# A minibinder for Cryptosporidium sulfhydryl oxidase

The binder covers a surface of Cryptosporidium sulfhydryl oxidase where helices bearing aromatic and aliphatic side chains meet loops containing prolines and basic residues. It is a 64-residue minibinder with three helices. All structures and binding effects described here are inferred by computation, not observed.

Target sequence: MFWFKKRIDEQCKEENCKDNPIDPSNLEFVENRRGKPPNTKEIGRATWLYLHTIANQYPINPTEQDIEEWSKWFNSFTKLYPCKLCRTGISKVIKNFPPRLSNRDDFILWVCEFHNLINKDLGIETKPCNIKKLIEMYP

Starting binder: QDSDERFKRAFLYLAQFLGWAARHTDSPEERQAARDSFNFSYQRFRERGLAGPEEYAELFAAFF

In silico complex, binder last:
Amino acid sequence: MFWFKKRIDEQCKEENCKDNPIDPSNLEFVENRRGKPPNTKEIGRATWLYLHTIANQYPINPTEQDIEEWSKWFNSFTKLYPCKLCRTGISKVIKNFPPRLSNRDDFILWVCEFHNLINKDLGIETKPCNIKKLIEMYP
Amino acid sequence: QDSDERFKRAFLYLAQFLGWAARHTDSPEERQAARDSFNFSYQRFRERGLAGPEEYAELFAAFF
Repeated sequence: MFWFKKRIDEQCKEENCKDNPIDPSNLEFVENRRGKPPNTKEIGRATWLYLHTIANQYPINPTEQDIEEWSKWFNSFTKLYPCKLCRTGISKVIKNFPPRLSNRDDFILWVCEFHNLINKDLGIETKPCNIKKLIEMYP
Repeated sequence: QDSDERFKRAFLYLAQFLGWAARHTDSPEERQAARDSFNFSYQRFRERGLAGPEEYAELFAAFF
């Protein structure tokens, strides 16, 4: 089963992004679902696409239980990110900039701002956060 | 439809990583976090109508 065949050249630019046993030359997710994971660049792109997409699924009017469940998930998720430097940077950002879970629009915008903060630390271009565009981009 | 396929691809990449992380850590907390993240993500799939409960066991076994 082929989901992605194109090689992605952009990787984490920092040397300390090599803290996991990911094979950066293998861009195909095809044969061994229990094999080595996709490289950090592929996981990073998949992670951002995933995170932006699920932000659109966050409840418009979340209950206290929704906030607790999504907060717990997000905290767990960020501990598993494959780049060790990224995890350290993520922890610092989240400590000072926790997710805004009061409503769906706030969470969508927060994910975009969070993405920008991480990209800024990596020297990657940031993008303006527009709620209408984000909803359209990640339906 | 294109967004559903993109989301499915992103999830499958994440699931492969989550399963690998769970198998290669000595930390019970990290193993549980990987399973919790998979379960949370799968629930988002179900909410979009992209998968049913019978597919859970097959996907979990494939990655974990």

1. Y13->D replaces a ring lying against target F29, P38, E42 and A46, and L59->D a leucine grazing target R33. Predicted binding is worse than that of the starting design, which is retained. The binder shifts, with D13 touching target V30 and A46 and D59 making no lasting contact. Losing the ring and placing an acid near target E42 may both be costly.

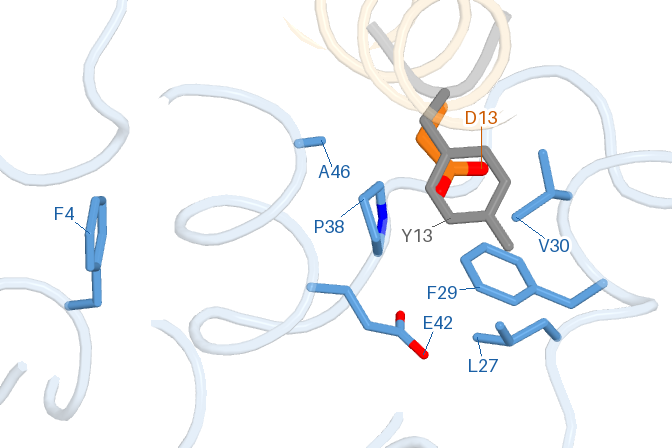
Y13->D near target F29, P38, E42 and A46, with the old side chain gray, the new one orange and target residues blue. In every panel, a dashed line is a polar contact in that particular model; only those that persist from model to model count as bonds in the text.

2. R44->F and R48->M replace arginines that both hydrogen-bond to target Q57, R44 through backbone. The first also touches target I54 and W70, and the second bonds to the backbone of target P139. The changes sharply lower predicted affinity and are dropped. F44 keeps only W70 and M48 has no stable partner, suggesting that this polar edge rewards hydrogen bonding.

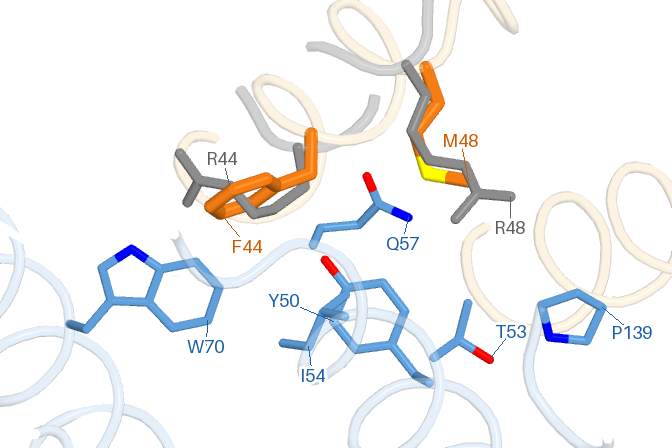
R44->F and R48->M near target I54, Q57, W70 and P139.

3. F7->M removes a ring resting on target Y50 and T53, and R44->M the arginine beside target I54, Q57 and W70. This variant is predicted to engage the target far less strongly than the start and is discarded. It has no reliable modelled placement, so contacts cannot explain the loss.

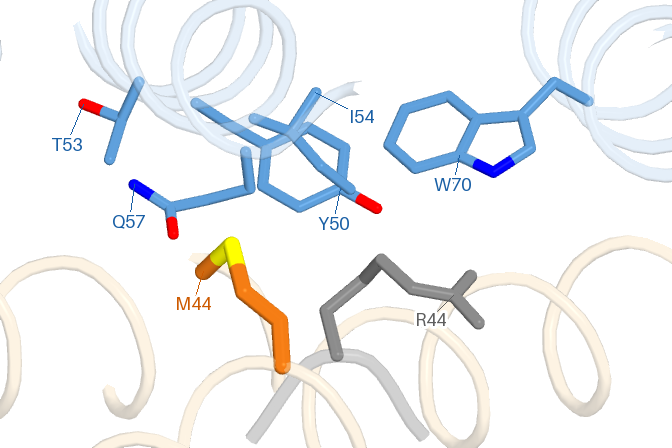
R44->M near target I54, Q57 and W70.

4. F17->L shrinks a side chain touching target I43, L80 and P82, while E47->D shortens one that skims target Q57. Computed binding is worse than that of the start, and neither change is kept. L17 reaches only I43, D47 has no steady partner, and binder F7, A10 and Y13 lose some packing. Leucine is probably too small to span this patch.

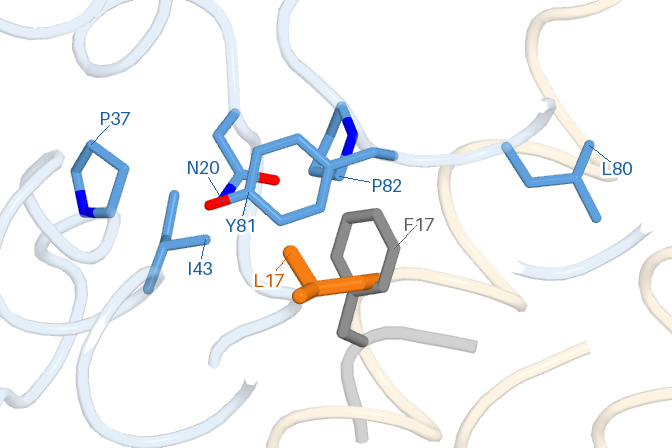
F17->L near target I43, L80 and P82.

5. L12->A trims a contact with target F29, and R48->F replaces the hydrogen-bond donor to target Q57 and P139. The pair greatly lowers expected affinity and is set aside. No dependable pose emerges, though phenylalanine's inability to make those bonds is a plausible factor.

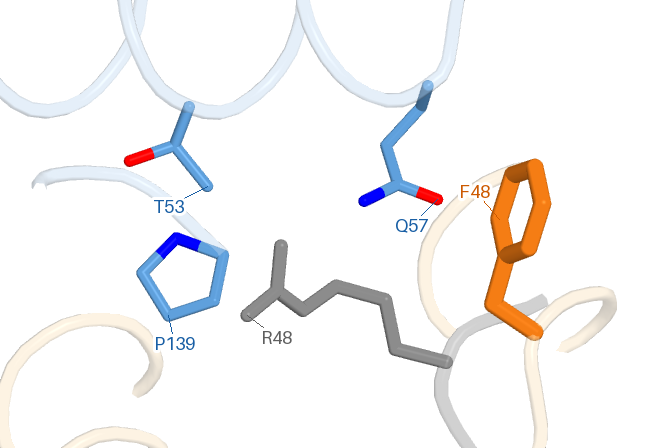
R48->F near target T53, Q57 and P139.

6. Y13->K replaces the ring on target F29, P38, E42 and A46, and L14->I reshapes the side chain on target T47 and Y50. The variant is predicted to engage more strongly than the start and becomes the best design so far. In a shifted pose, K13 touches target D19 and A46 and forms a salt bridge with E42, despite the target's positive R33 nearby. I14 and binder F17 both gain target F77. Charge pairing would fit the opposite result with aspartate at position 13, but the new packing may matter as much.

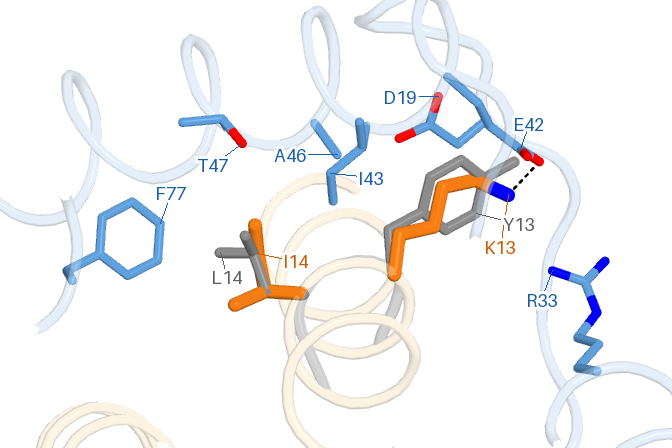
Y13->K and L14->I near target E42, T47 and F77, with the old binder laid onto the new pose.

7. F7->Y adds a hydroxyl to the ring on target Y50 and T53, and A33->M extends a residue scarcely reaching target S76 and L80. Modelled binding is better than that of design 6, and both changes are carried forward. Y7 keeps its packing and hydrogen-bonds to target Q57, while M33 lies against target S76 and K79. Either addition could account for the gain.

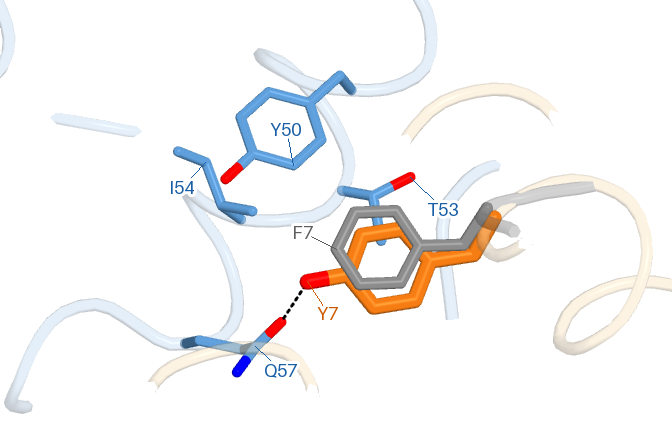
F7->Y near target Y50, T53 and Q57.

8. R23->P removes an arginine bonded to the backbone of target R34, and F40->M a ring seated against target E69, W70 and W73. Together they cut predicted affinity steeply, so design 7 stands. The binder cannot be placed with confidence. Proline may distort its first helix, and methionine may cover the tryptophans poorly.

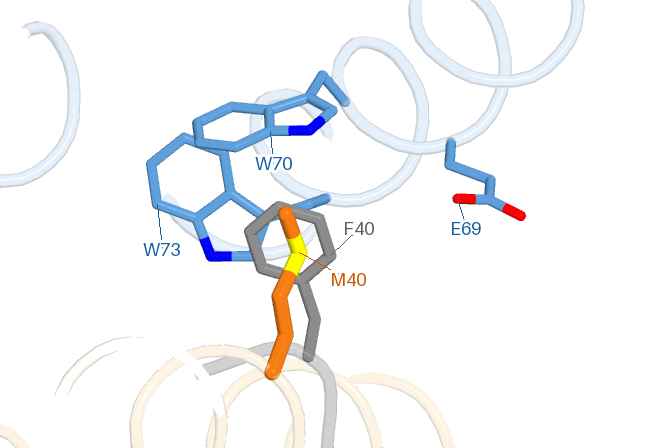
F40->M near target E69, W70 and W73.

9. I14->H alters the residue on target T47, Y50 and F77, and Q16->T the one against target R33. This variant is expected to engage less strongly than design 7 and is dropped. As the binder moves, H14 loses T47, T16 meets target F29, and binder K13 loses its salt bridge. A polar ring probably suits this largely nonpolar site less well than isoleucine, although T16 may share the blame.

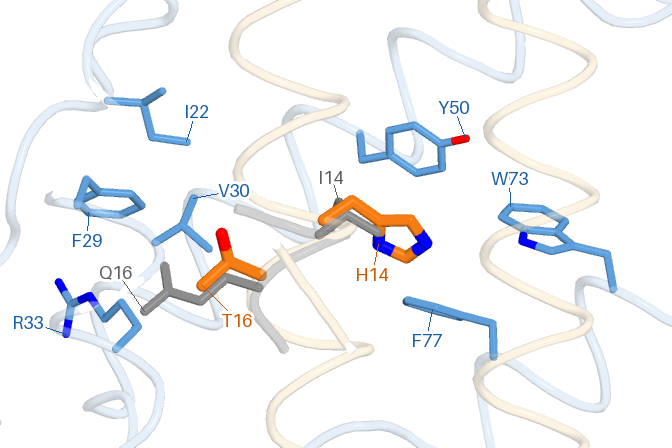
I14->H and Q16->T near target F29, R33, Y50 and F77.

10. Y7->F removes the hydroxyl bonded to target Q57, and M33->E replaces the methionine on target S76 and K79. Predicted binding is on par with that of design 7, which remains the best design so far. F7 touches target Y50, T53 and I54, and E33 forms a salt bridge with K79. The new interactions may offset those lost.

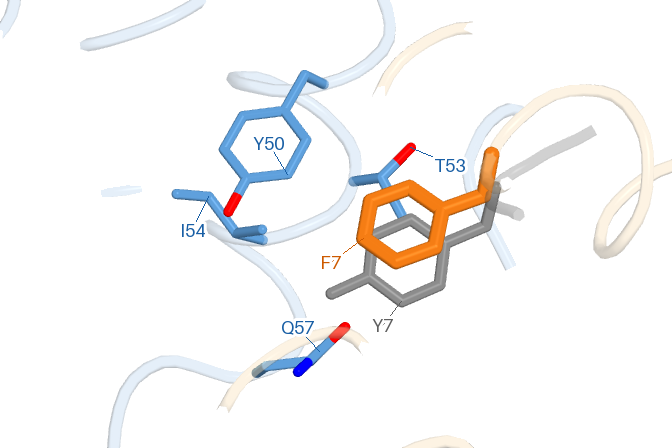
Y7->F near target Y50, T53, I54 and Q57.

11. S37->R enlarges a residue just brushing target W73 and F77, and F40->R replaces the ring on target E69, W70 and W73. The changes lower computed affinity by a wide margin and are discarded. No trustworthy pose results; two bulky, charged side chains are probably hard to bury against this aromatic surface.

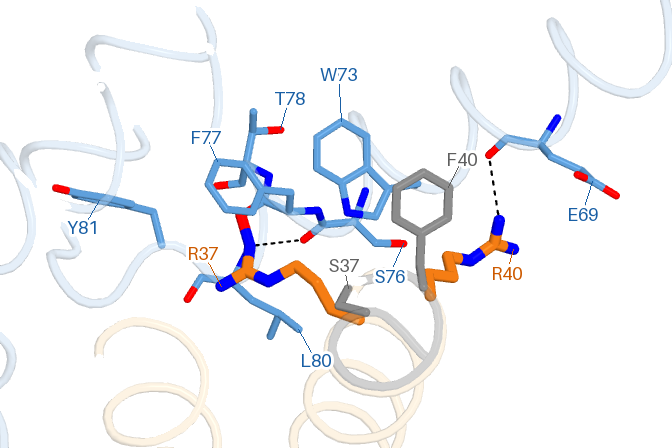
S37->R and F40->R near target E69, W73 and F77.

12. W20->L removes an indole lying on target K36 and P37, and R44->V shortens the arginine contacting target Q57 and W70. The variant is predicted to engage far less strongly than design 7 and is not kept. In the altered pose, L20 only grazes target I22 and N26, while V44 touches target I54, Q57 and W70. Binder Y7, I14 and F17 all lose some packing. The indole may help seat the first helix, though its effect is not isolated.

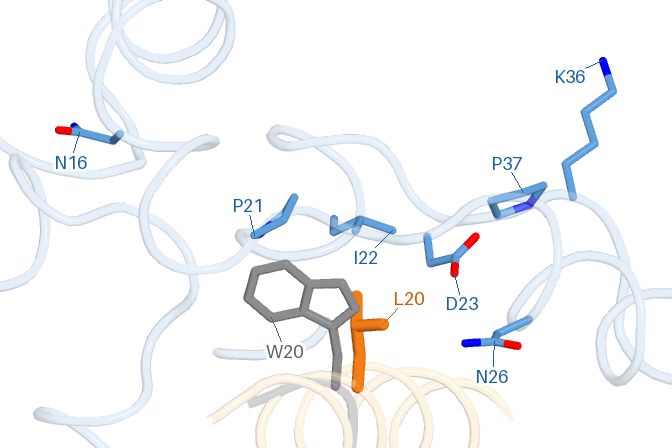
W20->L near target I22, N26, K36 and P37.

13. F40->E puts an acid in place of the ring on target E69, W70 and W73, and F63->I alters a residue with no persistent contact. Expected binding is far worse than that of design 7, and both changes are dropped. The pose is uncertain, but lost aromatic packing and repulsion from target E69 are reasonable explanations.

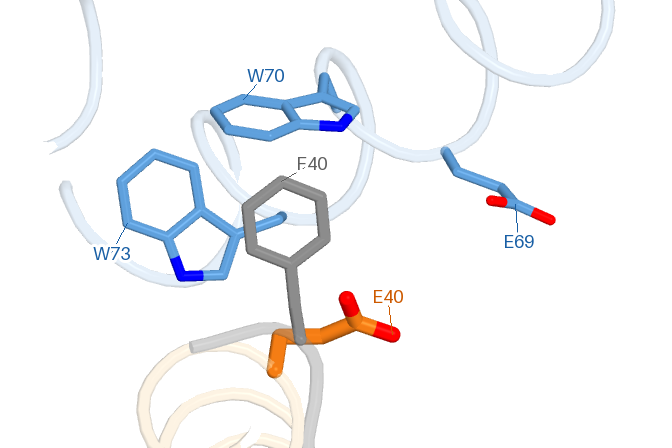
F40->E near target E69, W70 and W73.

14. H24->N changes a residue at the fringe of target R34 and G35, and S37->V one lightly touching target W73 and F77. The pair raises predicted affinity over design 7, making this the best design so far. The pose adjusts, with N24 resting on R34 and hydrogen-bonding to its backbone, and V37 meeting target S76 and F77. Binder M33, F40 and S41 also gain packing, while Y7 leaves target Y50. Both the loop bond and the snugger second helix may contribute.

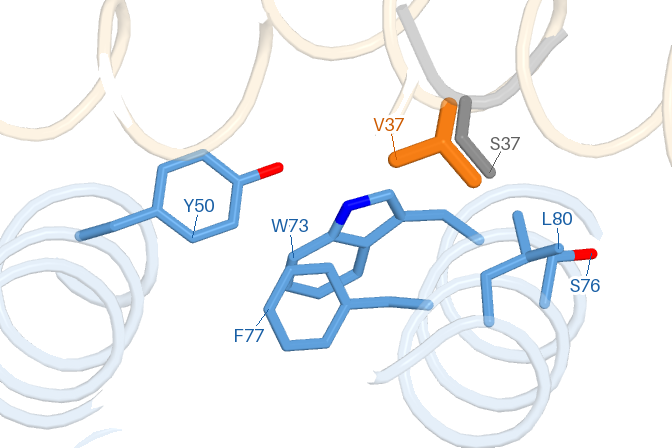
S37->V near target W73, S76 and F77, with the old binder laid onto the new pose.

15. A21->I enlarges a residue just within reach of target L80, and S41->M replaces a serine hydrogen-bonded to target Y50. The variant is modelled to engage about as strongly as design 14, which is retained. I21 rests on L80, and M41 lies against target Y50 and W73 without the bond. The binder shifts and its F17, F40 and R44 lose some packing, perhaps cancelling the gains.

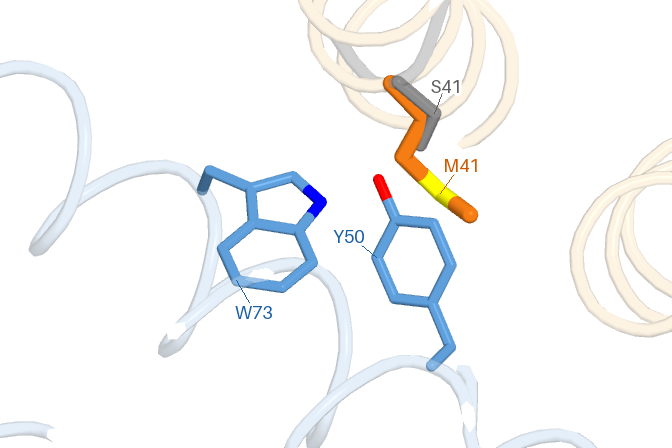
S41->M near target Y50 and W73, with the old binder laid onto the new pose.

16. S3->P changes the residue against target P139, and F17->Y adds a hydroxyl to the ring among target P38, I43, F77, L80, Y81 and P82. Computed binding is on par with that of design 14, so neither is adopted. In a shifted pose, P3 still meets P139, while Y17 keeps L80, Y81 and P82 and bonds to the L80 backbone. That bond may compensate for narrower packing.

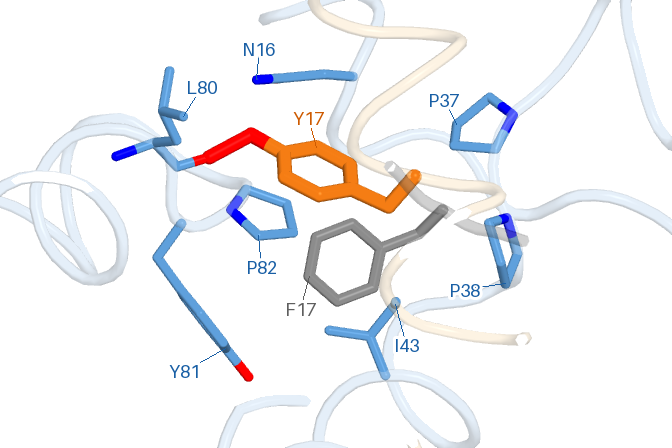
F17->Y near target I43, L80, Y81 and P82.

17. A21->G removes a methyl group that skims target L80, and D26->N neutralizes a binder loop residue with no stable target contact. The changes leave predicted affinity about the same, and design 14 stands. Although the pose moves, neither new residue holds a contact, which suggests that both positions are peripheral.

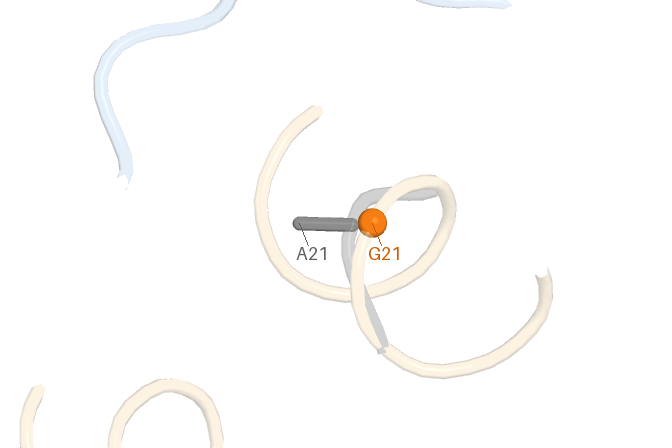
A21->G, with the old binder laid onto the new pose and no target residue close enough to draw.

The best design overall is design 14, which carries F7->Y, Y13->K, L14->I, H24->N, A33->M and S37->V. It is predicted to bind far better than the start, and its interface is modelled with confidence.

Final binder: QDSDERYKRAFLKIAQFLGWAARNTDSPEERQMARDVFNFSYQRFRERGLAGPEEYAELFAAFF

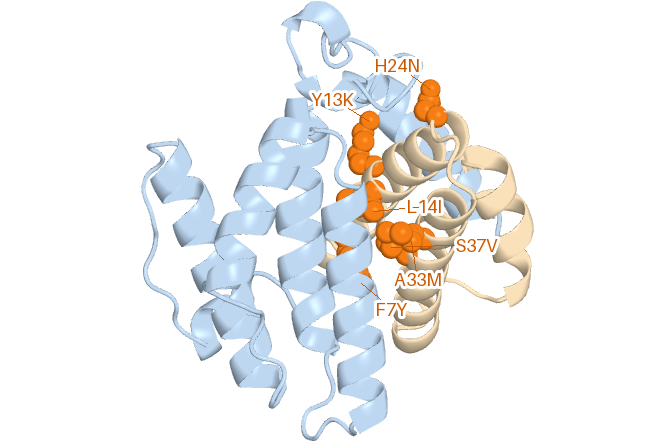
The whole final complex, with the target pale blue, the binder pale orange and side chains that differ from the start as orange spheres.

The predictions favor a nonpolar core on the binder's first two helices, edged by hydrogen bonds, although paired changes make each position's role an inference. The favored core has an aromatic ring at binder position 40 against target W70 and W73, and phenylalanine or tyrosine at 17 beside target L80 and P82. Tryptophan at 20 lies along the target's K36 to P38 loop, and branched aliphatic residues at 14 and 37 meet target F77.

At the edges, the predictions favor arginines at binder positions 44 and 48 near target Q57, asparagine at 24 for the backbone of target R34, and lysine at 13, although its salt bridge is absent from the final model. Binder position 7 appears to accept either phenylalanine or tyrosine, and 21, 33 and 41 allow some variety. The predictions weigh against an acid at 13, histidine at 14, leucine at 17 or 20, proline at 23, charges at 37 or 40, and giving up binder F40, R44 or R48.